Target, a helix-turn-helix transcriptional regulator from Bacillales: MYKVGKCLLLDLLNKRRMTQNDLAIELGVSRQRVNALVHNRAVMSFETALNISKILHCDMEELYEVVEVSSE

Starting nanobody, numbered sequentially along the chain: QVQLQESGGGLVQPGGSLRLSCTASESNRYIRIIGWYRQISGKERELVARIGIEFGATDYSDSVKGRFTITRDNTKNTVYLQMNSLKRGDTAVYYCNALLVKDDRSSNIWGQGTQVTVSS

Modelled complex:
Amino acid sequence: MYKVGKCLLLDLLNKRRMTQNDLAIELGVSRQRVNALVHNRAVMSFETALNISKILHCDMEELYEVVEVSSE
Amino acid sequence: QVQLQESGGGLVQPGGSLRLSCTASESNRYIRIIGWYRQISGKERELVARIGIEFGATDYSDSVKGRFTITRDNTKNTVYLQMNSLKRGDTAVYYCNALLVKDDRSSNIWGQGTQVTVSS
Repeated sequence: MYKVGKCLLLDLLNKRRMTQNDLAIELGVSRQRVNALVHNRAVMSFETALNISKILHCDMEELYEVVEVSSE
Repeated sequence: QVQLQESGGGLVQPGGSLRLSCTASESNRYIRIIGWYRQISGKERELVARIGIEFGATDYSDSVKGRFTITRDNTKNTVYLQMNSLKRGDTAVYYCNALLVKDDRSSNIWGQGTQVTVSS
């Protein structure tokens, strides 16, 4: 079983020299919305993750640490 | 190489209007955000307005909300800043800025600046 862990947006944005506000403008959402994603106060929808991955030229799985948990 | 050309600055009375334009030197698919910053004499450069190319989302500083409007020409690499109800505190050099993103790299391109003077 897999779960999403830490959101990696801040590191990805820093590599690209983009601010959270830059991403908010490209997504068409508020700065507060992006800040919530960066701090794990909200989890991305599939559509949001897809759009962010296209904007940042990365895979959607790069947006989060992926944690394997025991499953039955 | 993308270059930005501003125009439309000048002298205007308080309460007046001006329209700035900024044109990119070439069609460039890597331009993601374009807009305006200003530098009031003796202060740091500050955001005025920006517009995202993909969704048309806008970002305004609190000091210009309701008075300034940024728009984009659908057929050209041009954005306009309509400045209404101008105040003496709007006197500044206005700079066009574009955020370019190619692959996993970004850069900011700046224009030369255009002077806006609001005086009695």

All structures here were computed, and every statement about binding is a prediction drawn from a modelled interface rather than a measurement.

## Design 1: R32Y

The replacement R32Y in the nanobody's CDR1 was expected to reduce affinity relative to the starting sequence, which served as the baseline. It exchanged a flexible, positive side chain for an aromatic one. Neither version could be placed reliably on the target, so contacts could not explain the difference.

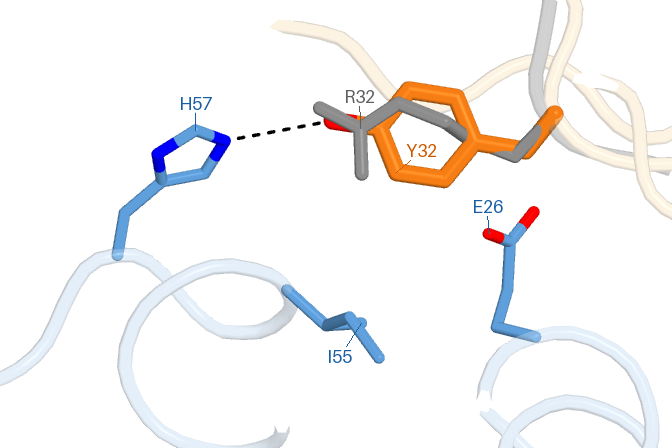
R32Y near target Glu26, Ile55 and His57, with the old side chain in gray, the new one in orange and target residues in blue. The close-ups each come from a single predicted structure, whose polar contacts are dashed; the text counts only contacts that most of the models share.

## Design 2: I33H

With I33H, also in CDR1, computed binding went down. A polar ring took the place of a branched hydrocarbon, but the binding mode remained uncertain, and the baseline kept Ile33.

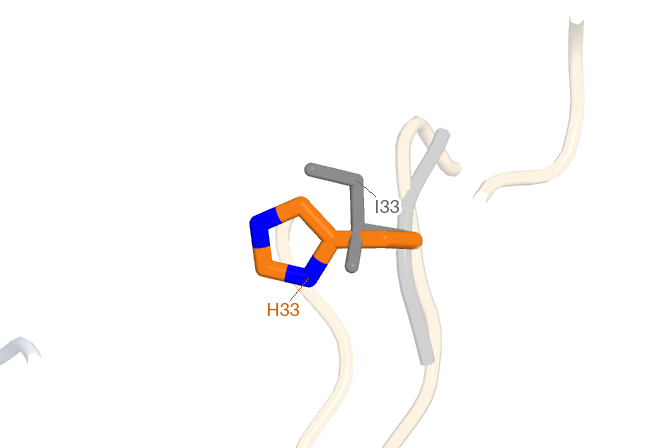
I33H, with the old binder superposed on the new pose and no target residue near enough to show.

## Design 3: I33T and R50K

Combining I33T in CDR1 with R50K in CDR2 was predicted to be harmful. Threonine kept the branching of isoleucine with more polarity, and lysine kept the charge of arginine with fewer hydrogen-bond donors. With no dependable pose, the loss could not be traced, and both were dropped.

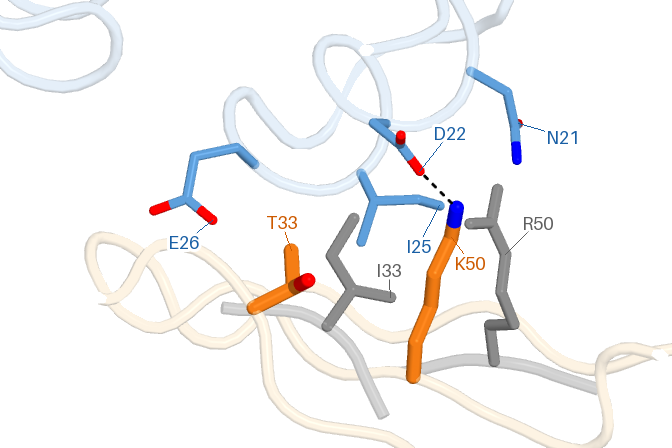
I33T and R50K with target Asn21, Asp22, Ile25 and Glu26.

## Design 4: I33F and S106F

I33F in CDR1 and S106F in CDR3 made the nanobody less likely to bind, by the model. The two large rings added hydrophobic surface without producing a well-defined complex. Neither was retained.

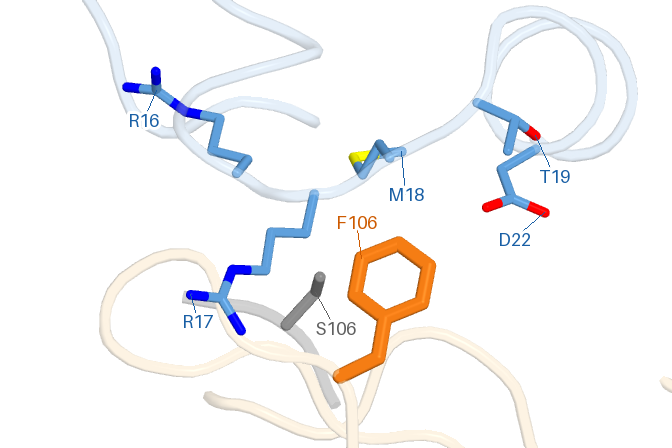
S106F with target Arg16, Arg17, Met18, Thr19 and Asp22.

## Design 5: F55E and S106Y

When F55E in CDR2 was paired with S106Y in CDR3, the modelled interface deteriorated. One loop traded a ring for a negative charge while the other gained a ring. The placement was again too uncertain to interpret, and the baseline stood.

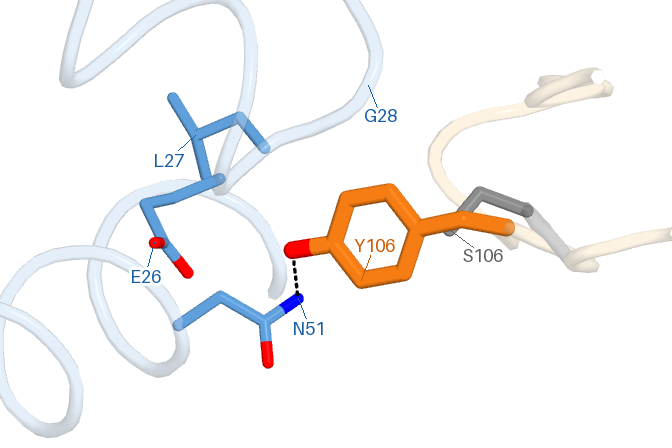
S106Y with target Glu26, Leu27, Gly28 and Asn51, the old binder overlaid on the new pose.

## Design 6: L99I and R105G

Two CDR3 replacements, L99I and R105G, were together expected to reduce affinity. The first moved a side-chain branch, and the second removed a positive charge and probably loosened the loop. No trustworthy contacts emerged, and the pair was set aside.

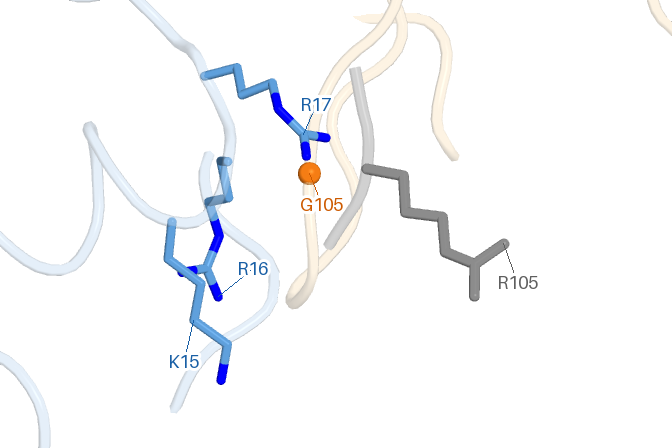
R105G with target Lys15, Arg16 and Arg17.

## Design 7: G52D and L99T

Computed binding fell with G52D in CDR2 and L99T in CDR3. Both made the binder's surface more polar, but the model found no convincing way to dock it, leaving the cause open and the baseline unchanged.

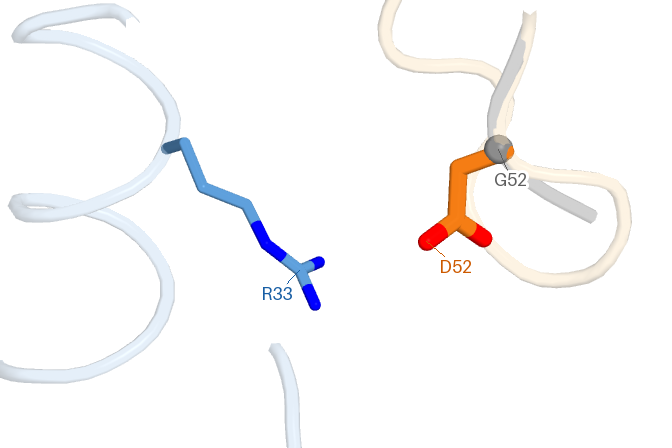
G52D and target Arg33, with the old binder superposed on the new pose.

## Design 8: I33D

On its own, I33D in CDR1 was predicted to be harmful. Like histidine, the acidic aspartate fared worse than isoleucine here, though without a settled pose no contact could account for it. Ile33 stayed.

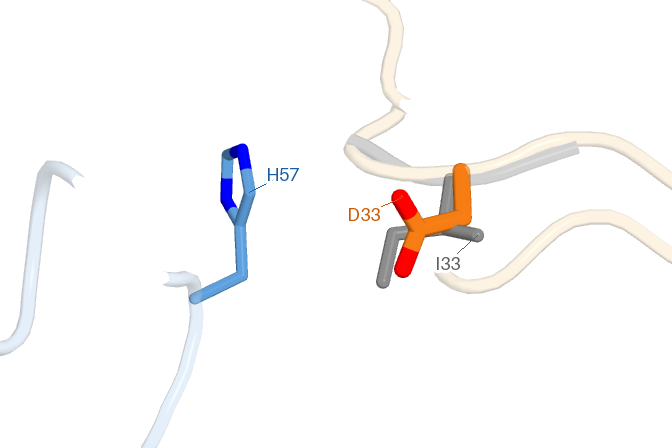
I33D and target His57, the old binder overlaid on the new pose.

## Design 9: I33K and L99K

The nanobody carrying I33K in CDR1 and L99K in CDR3 was less likely to bind, by the model. Two hydrophobic side chains had become long, positive ones, and the complex remained poorly defined. Neither replacement was kept.

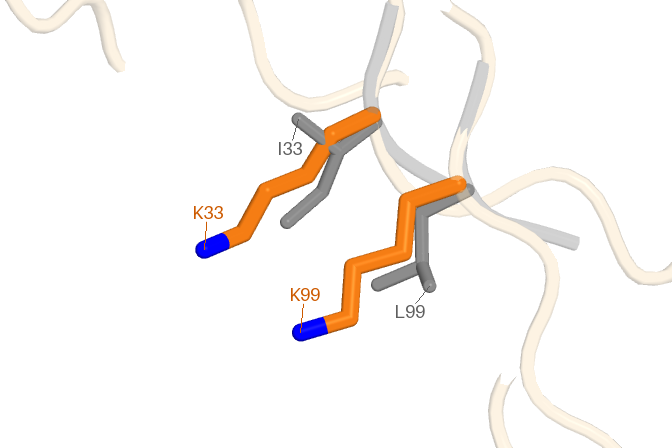
I33K and L99K, with the old binder superposed on the new pose and no target residue within drawing range.

## Design 10: G52I

G52I in CDR2 lowered computed binding. A branched side chain in place of glycine can crowd its neighbours or restrict the backbone, but no reliable pose was available to check either idea. The starting sequence remained the baseline.

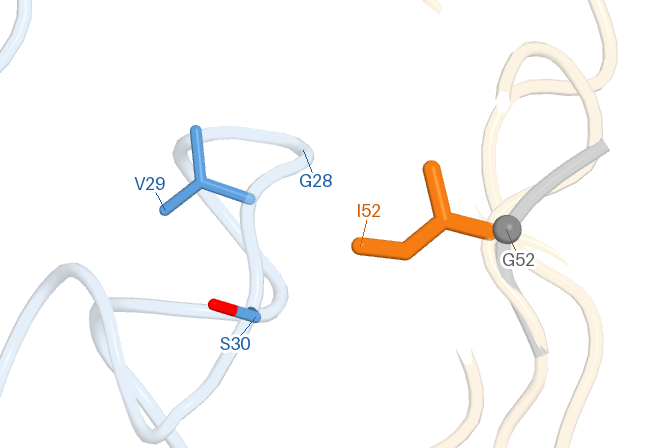
G52I with target Gly28, Val29 and Ser30, the old binder overlaid on the new pose.

## Design 11: V101I and R105D

With V101I and R105D, both in CDR3, the modelled interface improved greatly. The nanobody now took up a well-defined position, in which Ile101 rested against target Met18 and Glu26, while Asp105 only grazed target Arg16.

Isoleucine's extra carbon may have fitted better against the methionine and the nonpolar stem of the glutamate. Reversing the charge at 105 may also have eased the approach to the target's basic Lys15, Arg16 and Arg17, although removing that arginine had not been enough alongside L99I. Neither replacement was tested alone, so the credit belonged to the pair, and both entered the baseline.

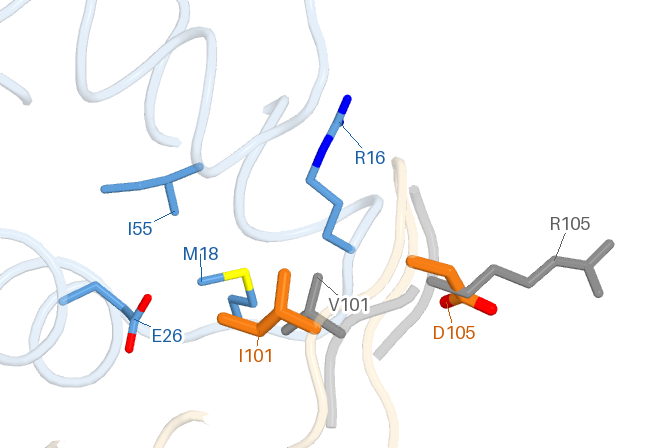
V101I and R105D with target Arg16, Met18, Glu26 and Ile55.

## Design 12: R32H and L99R

R32H in CDR1 together with L99R in CDR3 was expected to reduce affinity. Binder Arg32 had lain against target Glu26 and formed a salt bridge with it; His32 stayed in contact but offered a hydrogen bond instead. Leu99 had rested on target Asp22, and Arg99 added a salt bridge to that residue and a hydrogen bond to the backbone of target Arg17.

The pose also moved. Binder Arg50 lost its own salt bridge to Asp22, binder Ile33 gained contact with Glu26, and binder Phe55 left target Glu26 and Leu27 for target Asn51 and Ile55. Arg99 may have competed with Arg50 for the same carboxylate, so that the new bonds came at the cost of existing ones. The two effects could not be separated, and both replacements were discarded.

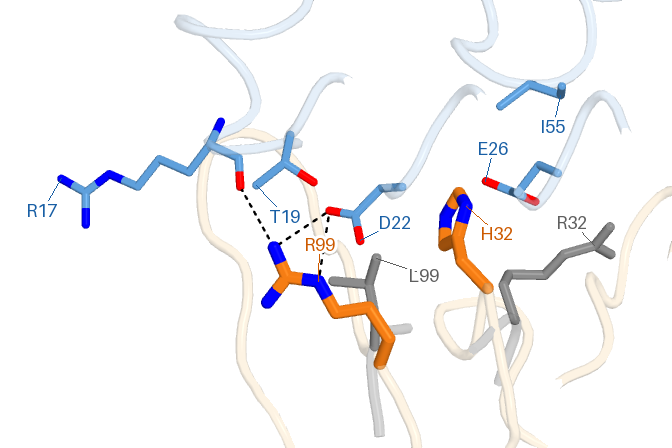
R32H and L99R with target Arg17, Thr19, Asp22, Glu26 and Ile55.

## Design 13: R50K and D103M

Computed binding dropped sharply with R50K in CDR2 and D103M in CDR3. In the baseline, Arg50 had formed a salt bridge with target Asp22, and Asp103 had sat against target His57. Afterwards the nanobody could no longer be placed with any certainty.

Lysine may have lacked the reach and geometry to hold Asp22, or methionine may have suited the polar histidine poorly. Either or both could have been responsible, and the baseline kept Arg50 and Asp103.

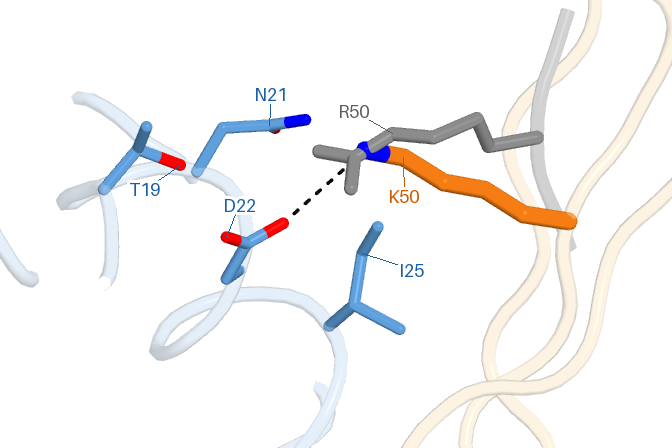
R50K with target Thr19, Asn21, Asp22 and Ile25.

## Design 14: D104Q

The CDR3 replacement D104Q was predicted to be helpful. Asp104 had made only glancing contact with target Arg16, Leu56 and His57. Gln104 settled against Arg16 and His57 and formed a hydrogen bond to the His57 backbone.

Glutamine is one carbon longer, and its amide can donate hydrogen bonds as well as accept them. That reach and versatility apparently mattered more than a negative charge loosely placed near an arginine. Gln104 joined the baseline.

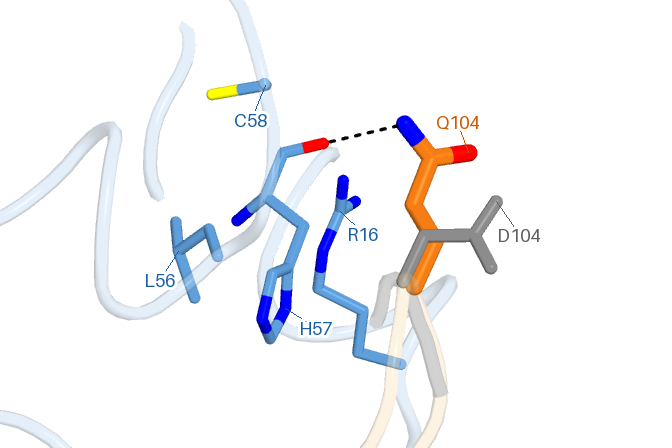
D104Q with target Arg16, Leu56, His57 and Cys58.

## Design 15: F55V

F55V in CDR2 was expected to enhance affinity. Binder Phe55 had pressed against target Glu26, Leu27 and Gly28, whereas the smaller Val55 merely brushed Ile25, Glu26 and Gly28.

Reduced contact did not itself explain the gain. Possibly the ring had been an awkward fit at the end of this target helix, and a compact side chain let the rest of the nanobody sit more comfortably. Val55 was carried into the baseline.

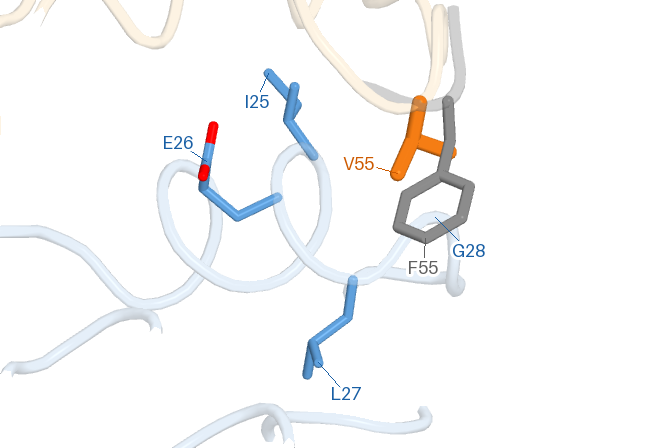
F55V with target Ile25, Glu26, Leu27 and Gly28.

## Design 16: R32M

After R32M in CDR1, the modelled interface deteriorated severely. Met32 still lay against target Glu26 and also reached target Ile55, but it could not form the salt bridge that Arg32 had made. Elsewhere, binder Ile101 lost contact with Glu26, and the backbone of binder Asp103 lost its hydrogen bond to target His57.

Methionine preserved much of arginine's length without its charge, suggesting that the ion pair anchored the nanobody and helped hold CDR3 in place. The poorer predictions for the tyrosine and histidine designs were consistent with this. Arg32 was retained.

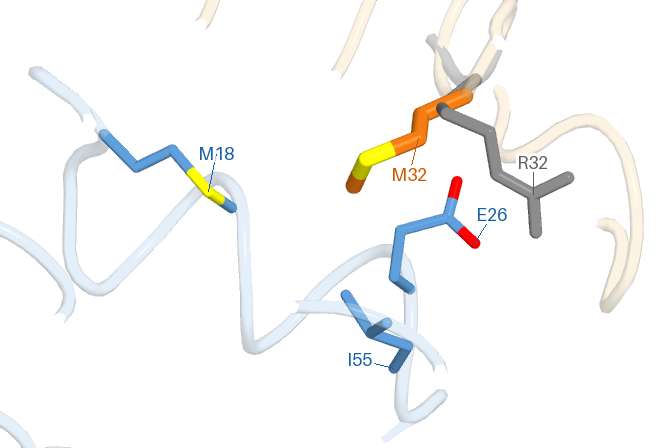
R32M with target Met18, Glu26 and Ile55.

## What the predictions favored

The best design overall was Design 15, which carried F55V, V101I, D104Q and R105D and was far more likely to bind than the start, by the model.

Its sequence: QVQLQESGGGLVQPGGSLRLSCTASESNRYIRIIGWYRQISGKERELVARIGIEVGATDYSDSVKGRFTITRDNTKNTVYLQMNSLKRGDTAVYYCNALLIKDQDSSNIWGQGTQVTVSS

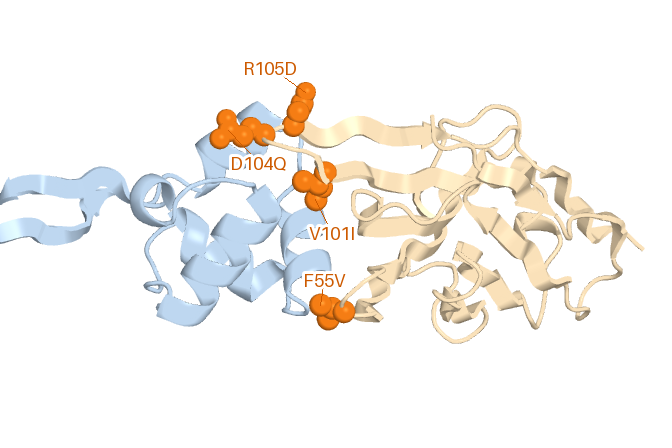
The final complex, with the target in pale blue, the binder in pale orange and the side chains that differ from the start as orange spheres.

The predictions favored arginines facing the target's two helical acids: binder Arg32 for Glu26 and binder Arg50 for Asp22. The evidence was strongest for Arg32, since Arg50 was only ever replaced in combination. Aliphatic side chains packed around these pairs, with binder Ile33 on Asp22, Ile25 and Glu26, Leu99 on Asp22, Ile101 on Met18 and Glu26, and Ala57 on Ile25.

The target's basic and polar residues were met by acidic and hydrogen-bonding groups. Binder Asp59 formed a salt bridge with Arg31 and a hydrogen bond to Asn21, and in the final model binder Asp105 formed a salt bridge with Arg17. Binder Ser106 hydrogen-bonded to Arg16 and Arg17, largely through their backbones, while the Asp103 backbone and the longer, neutral Gln104 engaged His57.

The predictions argued against removing the charge at binder position 32, and preferred valine to a bulky ring at binder position 55. More tentatively, they disfavored a second arginine aimed at Asp22 from position 99, and the combination of Lys50 with Met103. Replacements at binder positions 33, 52 and 106 also fared poorly, but they were tried only before a reliable pose existed and so offered weaker guidance.